# Tuning a minibinder against a tRNA synthetase

We start with a helical, 76-residue minibinder set against a methionyl/leucyl tRNA synthetase domain-containing protein from the Parcubacteria group.

Target: MSKSVGNVFSPYDIVAEYGADALRYFLLREVSSFEDSPFTIERFKNAYNSGLANGLGNLVSRIMTMAENYGVSHIGSIITNNEDTDLNSFDIKKYMDKIWLKIEDIDKKIQKTEPYKLFKTDEEMARGIVSELCTDLSVVATLLIPALPETANKILTYLKQSKKPAEPLFLRKD

Starting binder: DAKDAFRKELDKEAKEYDKLKKKAGDDDDDEEDDAEFKKALAKLKKGIDGDDYSPKFMKPYLAMLVLLMRLQPKAQ

Predicted structure:
């Protein structure tokens, strides 16, 4: 039985190949405003690569690599959720977009403060900045719990262990 | 095999729903949300058994996800 040549959107194959959180991300952020639009593998791959691989995944790798390499120890207790939730208003896409705005802001903070350069001249100040970045990432992970629970748990585990991921959290797929 | 991965994910989500409901306690809207969650889960299981790949198959899954996300603040 052919499943359509080359263009079949298969949620089963997506979960098996990319994981359930990748499918959840796509449905909650990229498609929730597209009633009855065709789901295509091309739309999924574009969203996955831009938001998950190049967005969240790269941010986690950059922060946790610095935390591990600079000896930024465990940050103590788990950082609690920000109280700014839009889930009661049923605007799920807006909720997801706010998380990705926070991801963008953290990226800008790394670019502006350049802790990798600062570490060469003032290690304690660089560690302080990386500690703040870890706190920022813990807030992102906490906000992700309702939408991407497996991903959120992985990030919180990396933070507790001060360990970089062995593999990219979301491997870019072409 | 890919269908088995999705079935396992549905089982995880059903367990998470039960866990969050217990933490949230009683609420006036709980019975309607519970029925909607069970209906969506039944549709998804039927779709898996029937090899449903259509976009309409994802509407029940999205509905389940929304109910889970709505329940999160109440369980805290």
């Amino acid at each position: 039985m052919s499943k359509s040549v080359g263009n079949v959107f298969s949620p089963y194959d997506i979960v098996a190949e990319y994981g359930a959180d990748a499918l959840r991300y796509f449905l909650l952020r990229e498609v929730s405003s597209f009633e009855d639009s065709p789901f295509t593998i091309e739309r999924f791959k574009n969203a996955y690569n831009s938001g998950l691989a190049n967005g969240l995944g790269n941010l986690v790798s950059r922060i946790m690599t610095m935390a591990e390499n600079y000896g930024v120890s465990h940050i103590g207790s788990i950082i609690t959720n920000n109280e700014d939730t839009d889930l009661n208003s049923f605007d799920i896409k807006k909720y997801m977009d706010k998380i990705w705005l926070k991801i963008e802001d953290i990226d800008k903070k790394i670019q502006k403060t350049e802790p990798y350069k600062l570490f060469k001249t003032d290690e304690e100040m660089a560690r302080g900045i990386v500690s703040e970045l870890c706190t920022d990432l813990s807030v992102v992970a906490t906000l992700l719990i309702p939408a991407l629970p497996e991903t959120a748990n992985k990030i919180l585990t990396y933070l507790k262990q001060s360990k970089k991921p062995a593999e990219p959290l979301f491997l870019r797929k072409d | 095999d890919a269908k088995d991965a999705f079935r396992k994910e549905l089982d995880k989500e059903a367990k998470e729903y039960d866990k969050l409901k217990k933490k949230a306690g009683d609420d006036d809207d709980d019975e309607e949300d519970d029925a909607e969650f069970k209906k969506a889960l039944a549709k998804l299981k039927k779709g898996i058994d029937g090899d449903d790949y259509s976009p309409k198959f994802m509407k029940p899954y999205l509905a389940m996800l929304v109910l889970l996300m709505r329940l999160q603040p109440k369980a805290q």

All structures and outcomes here are computer predictions, untested by experiment.

The binder's first helix runs past target Y12, V15, A16 and R24. Its third stretches from target F39 across L27 to a hydrophobic patch around Y95 and P146. Each mutant is compared with the template, the best design so far. Residues are the binder's unless marked as the target's.

## A2I, K59R, Y61I

Do A2I, K59R and Y61I improve complementarity with the target? No, predicted binding worsens sharply. The mutant finds no reliable placement. Y61 lay against target L23 and L27, so losing its ring may matter, though A2I also alters a contact with target Y12.

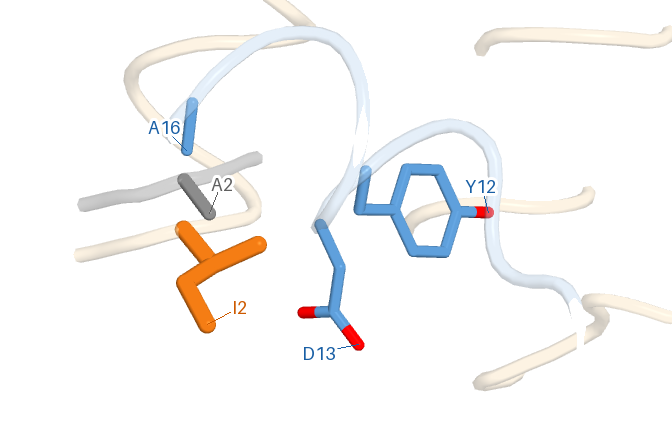
A2I beside target Y12, D13 and A16, with the old side chain gray, the new one orange and target residues blue. In every panel, a dashed line is a polar contact in that particular model; the text goes by what most predictions agree on, which may be fewer bonds.

## F6N, I48M, M69Y

Do F6N, I48M and M69Y confer better recognition? No, modelled recognition is far worse, and the binding position becomes uncertain. F6 and I48 touched target Y12, while M69 occupied the hydrophobic patch. Polar asparagine or rigid tyrosine could each spoil such a fit.

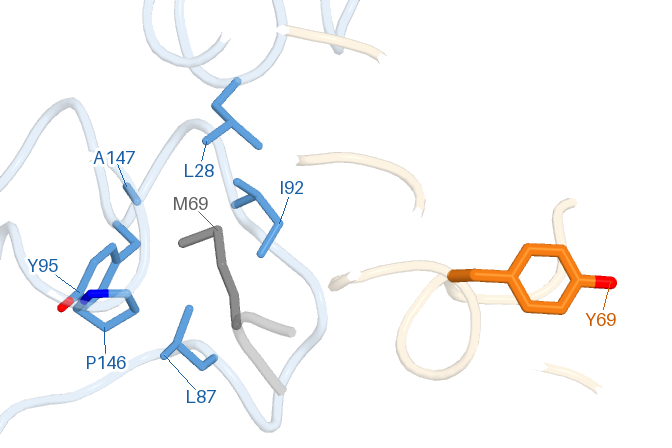
M69Y laid onto the earlier design's pose, near target L28, Y95 and P146.

## A2Q, F6Y, F57Y, M58Q

Could you say whether A2Q, F6Y, F57Y and M58Q are favorable? They are predicted to be unfavorable. Q2 and Y6 broaden their contacts, but Y57 leaves target P11 and Y12, and Q58 loses target F9 and L27. This oily surface probably suits the less polar originals.

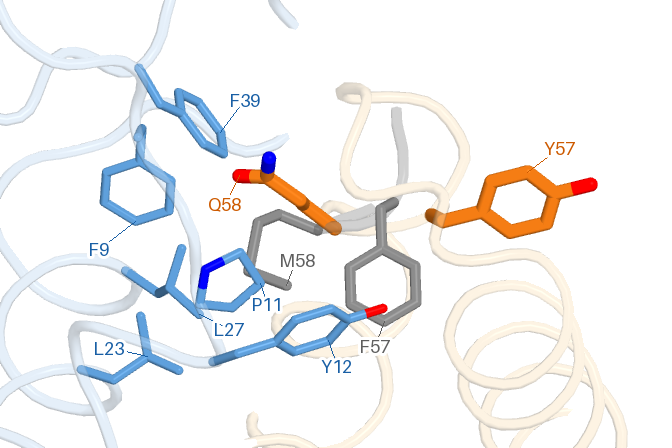
M58Q and F57Y near target F9, P11, Y12 and L27.

## E36K, P73I

Are E36K and P73I deleterious? No, they are predicted to be advantageous, and both enter the template. P73 had no lasting contact, whereas I73 reaches target T85, L87, F90, Y95 and P146. Position 36 stays off the interface, so extra hydrophobic burial by I73 is the likelier cause, though it is not tested alone.

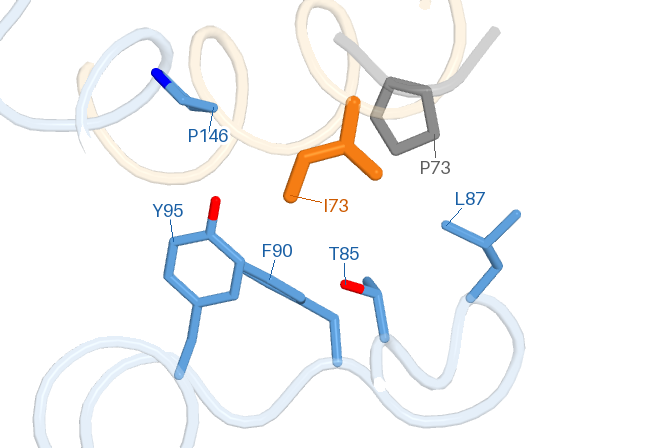
P73I among target L87, F90, Y95 and P146.

## I48V, Y53V, P55E

Do I48V, Y53V and P55E improve the fit? No, predicted binding is essentially unchanged, and the template stays. Both valines still meet target Y12, and E55 touches target F39 as proline did.

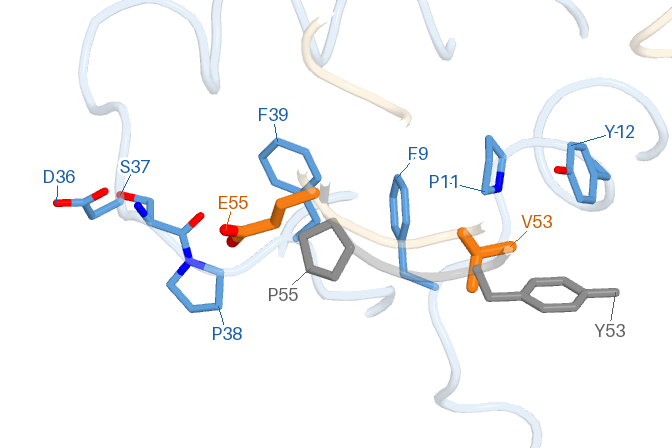
Y53V and P55E near target P11, Y12 and F39.

## L65E, V66M, M69W, I73V

Is the target better recognized with L65E, V66M, M69W and I73V? No, predicted recognition falls steeply, leaving no dependable docking. L65 lay along target R24, and the other three lined the hydrophobic patch. Added charge, crowding or the shortened side chain at 73 could each contribute.

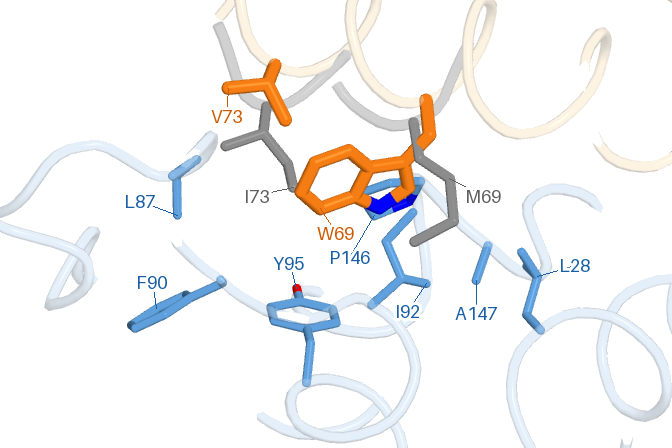
M69W and I73V near target L28, F90, Y95 and P146.

## E9A, Y61F, V66L, Q72K

Would you call E9A, Y61F, V66L and Q72K favorable? The prediction is strongly unfavorable. F61 and L66 keep their partners. However, A9 gives up a salt bridge to target R24, and K72 leaves target I145 and brings positive charge near that arginine, which suggests an electrostatic penalty.

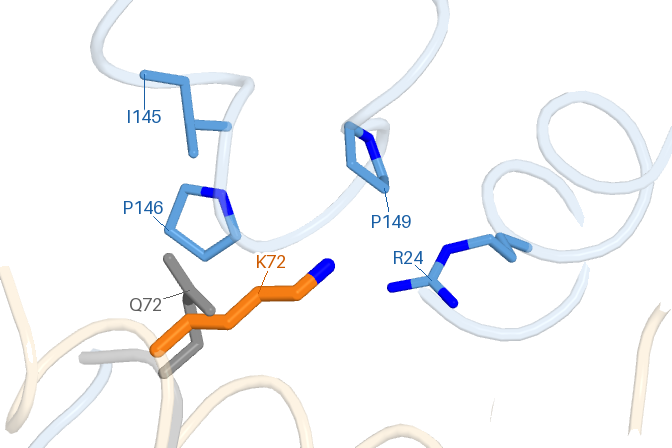
Q72K near target R24, I145 and P146.

## Y53P, P55S

Are Y53P and P55S harmful? No, they are predicted to be neutral, and neither is kept. Position 53 releases target S10 and Y12, position 55 releases target F39, and D52 loses its backbone hydrogen bond to target Y12. These contacts appear dispensable.

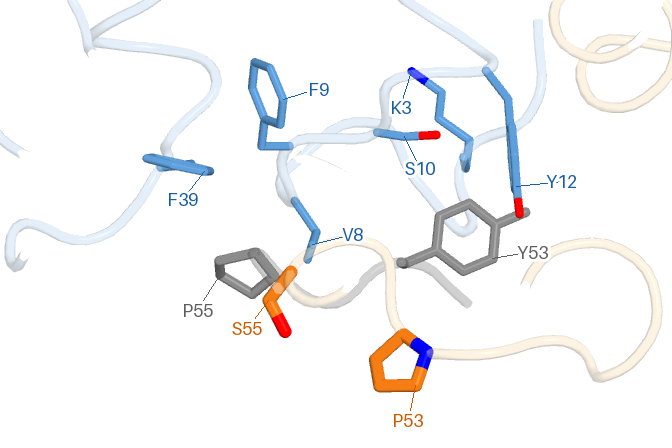
Y53P and P55S near target S10, Y12 and F39.

## L65F, M69A

Do L65F and M69A improve complementarity? No, computed binding is about the same, so the template holds. A69 loses target L28, Y95 and A147, while F65 extends from target R24 to L27 and L28. The larger ring may offset the smaller neighbor.

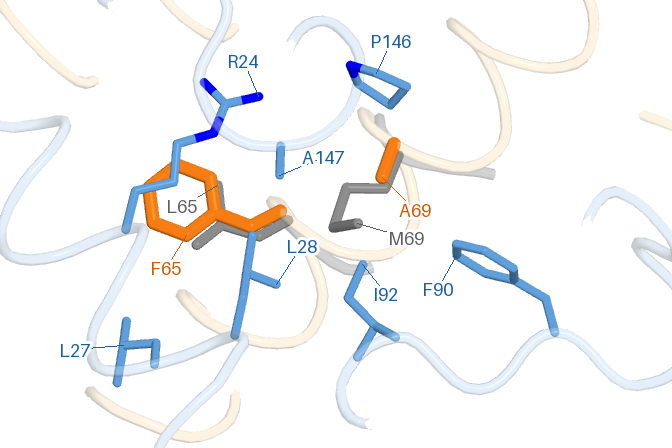
M69A and L65F near target R24, L27, L28 and P146.

## D52L, L62I, Q72V, Q76L

Do D52L, L62I, Q72V and Q76L sharpen recognition? No, modelled recognition worsens. I62 still touches target L27, but V72 loses target I145. The leucines at 52 and 76 forfeit hydrogen bonds to target Y12 and N82 and only graze the surface, apparently gaining little in return.

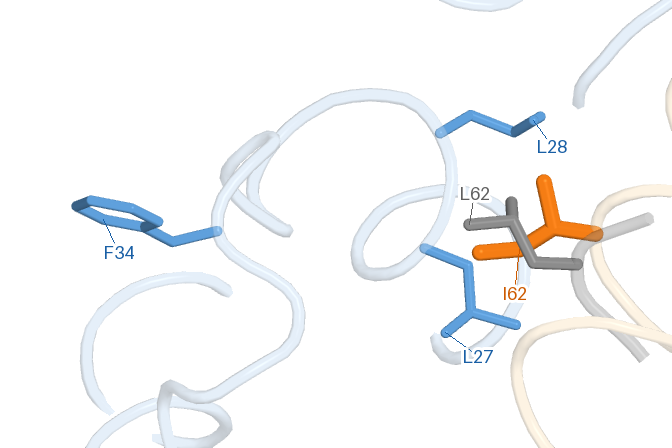
L62I near target L27, L28 and F34.

## A2P, E13N, Y53P

Are A2P, E13N and Y53P welcome changes? Yes, they are predicted to be favorable, and all join the template. Both prolines touch target Y12, as their predecessors did, and N13 replaces a salt bridge to target R24 with a hydrogen bond. The contacts do not explain the gain.

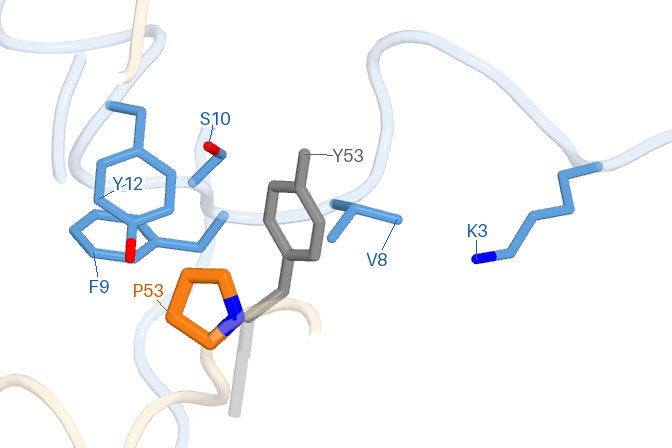
Y53P near target V8, S10 and Y12.

## A5M, K12M, K56R, Q72K

Are A5M, K12M, K56R and Q72K deleterious? Yes, predicted binding suffers. M5 adds target V15 and R56 stays clear, but M12 loses a salt bridge to target E150. K72 again approaches target R24, and repulsion may outweigh its new hydrogen bond to the backbone of target I145.

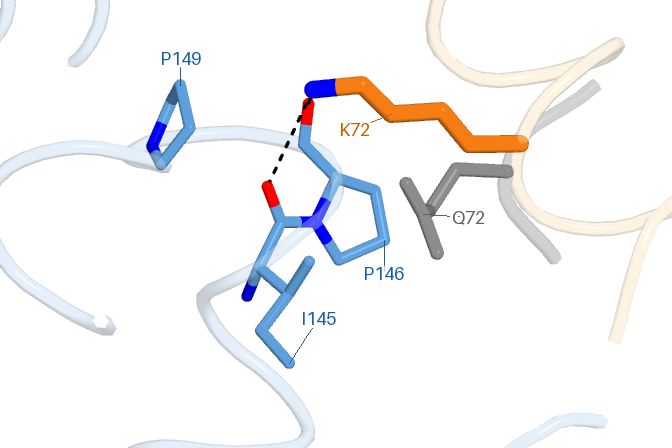
Q72K beside target I145, P146 and P149.

## N13D, D51G, P55E

Do N13D, D51G and P55E make a closer match? No, predicted binding worsens. D13 forms a salt bridge with target R24 while E9 loses its own, and Q72 slips off target I145. Neither G51 nor E55 holds the target. The cause is unclear, but an acid at 13 brings no evident benefit.

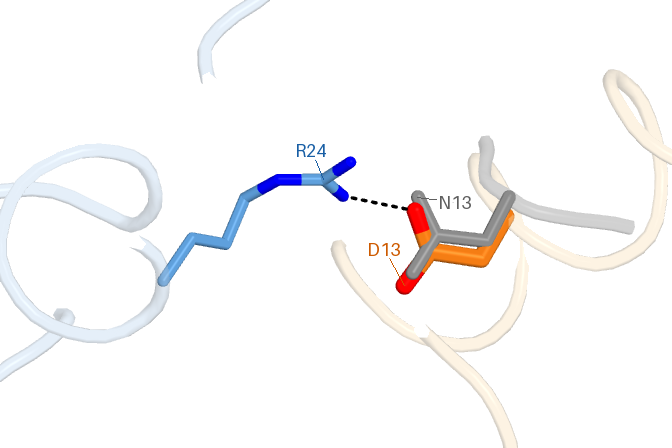
N13D beside target R24.

## P2F, K56Y, Q72Y, I73Y

Do P2F, K56Y, Q72Y and I73Y improve recognition? No, predicted recognition hardly moves, and the template remains. F2 and Y72 preserve the old contacts, and Y56 makes none. Y73 trades target L87 and F90 for packing and a hydrogen bond with target Y95, seemingly an even exchange.

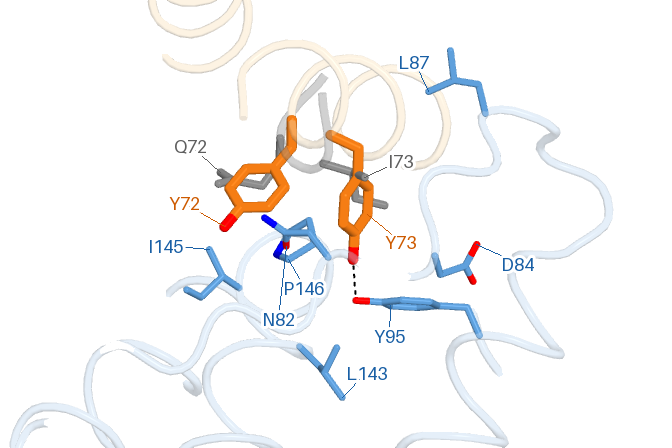
I73Y and Q72Y near target L87, Y95, I145 and P146.

## A5I, I48V, P53A, L62I

Might A5I, I48V, P53A and L62I be favorable? Yes, predicted binding improves, and this mutant becomes the template. I5, V48 and I62 still meet target A16, Y12 and L27 respectively, while A53 only brushes the surface. P2 gains target A16, F6 gains target P11, and D52 regains its hydrogen bond, although E9 loses its salt bridge. Slightly better seating may explain the gain, but no swap is isolated.

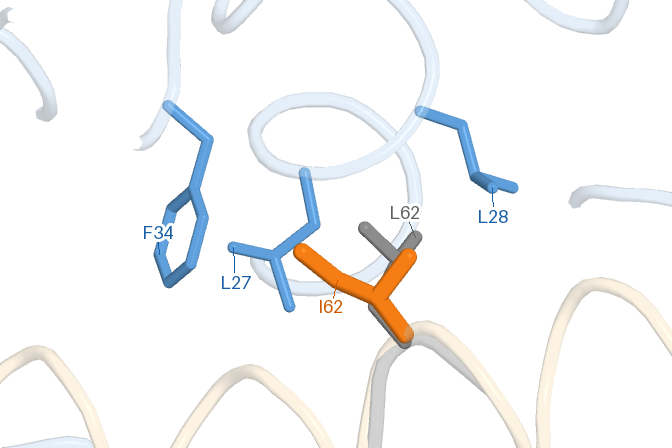
L62I beside target L27, L28 and F34.

## N13Q, I62V, K74Y, Q76Y

Do N13Q, I62V, K74Y and Q76Y hurt binding? Yes, they are predicted to be severely deleterious. Q13 loses the hydrogen bond to target R24, Y74 leaves target L87, and Y76 finds no partner. V62 still touches target L27, with less bulk. Several losses may be adding up.

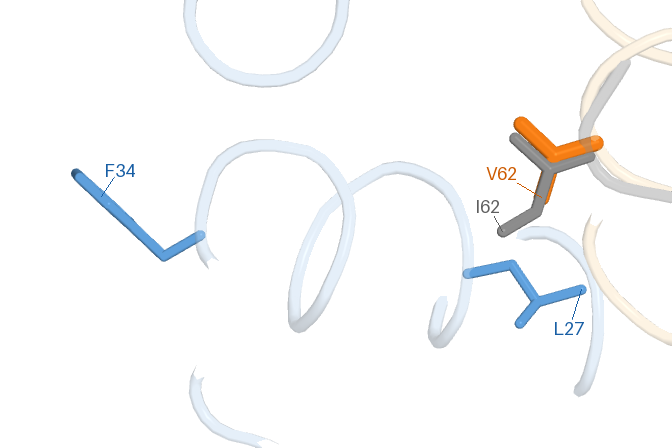
I62V near target L27 and F34.

## What the target wants

The best design carries A2P, A5I, E13N, E36K, I48V, Y53A, L62I and P73I. It is predicted to bind far better than the start, with a confidently modelled interface.

Final binder: DPKDIFRKELDKNAKEYDKLKKKAGDDDDDEEDDAKFKKALAKLKKGVDGDDASPKFMKPYIAMLVLLMRLQIKAQ

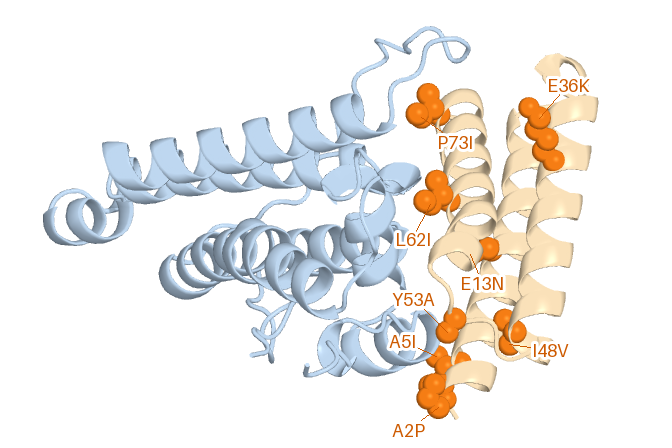
The final complex, with the target pale blue, the binder pale orange and side chains that differ from the start as orange spheres.

Because swaps come in groups, lessons about single positions are inferences. The predictions favor a long hydrophobic face: F6, V48 and F57 around target Y12, then M58, Y61, I62 and L65 along target L23, L27 and L28. V66, M69 and I73 cover the patch formed by target F90, I92, Y95 and P146. Position 73 suits a sizeable side chain, either isoleucine or tyrosine.

At the polar edge, the predictions favor asparagine at 13 for target R24, lysine at 12 for target E150, and an uncharged residue at 72 long enough to reach target I145. Positions 53 and 55 look tolerant. They argue against lysine at 72, large aromatic rings at 69, and more polar replacements at 6, 57, 58 and 65.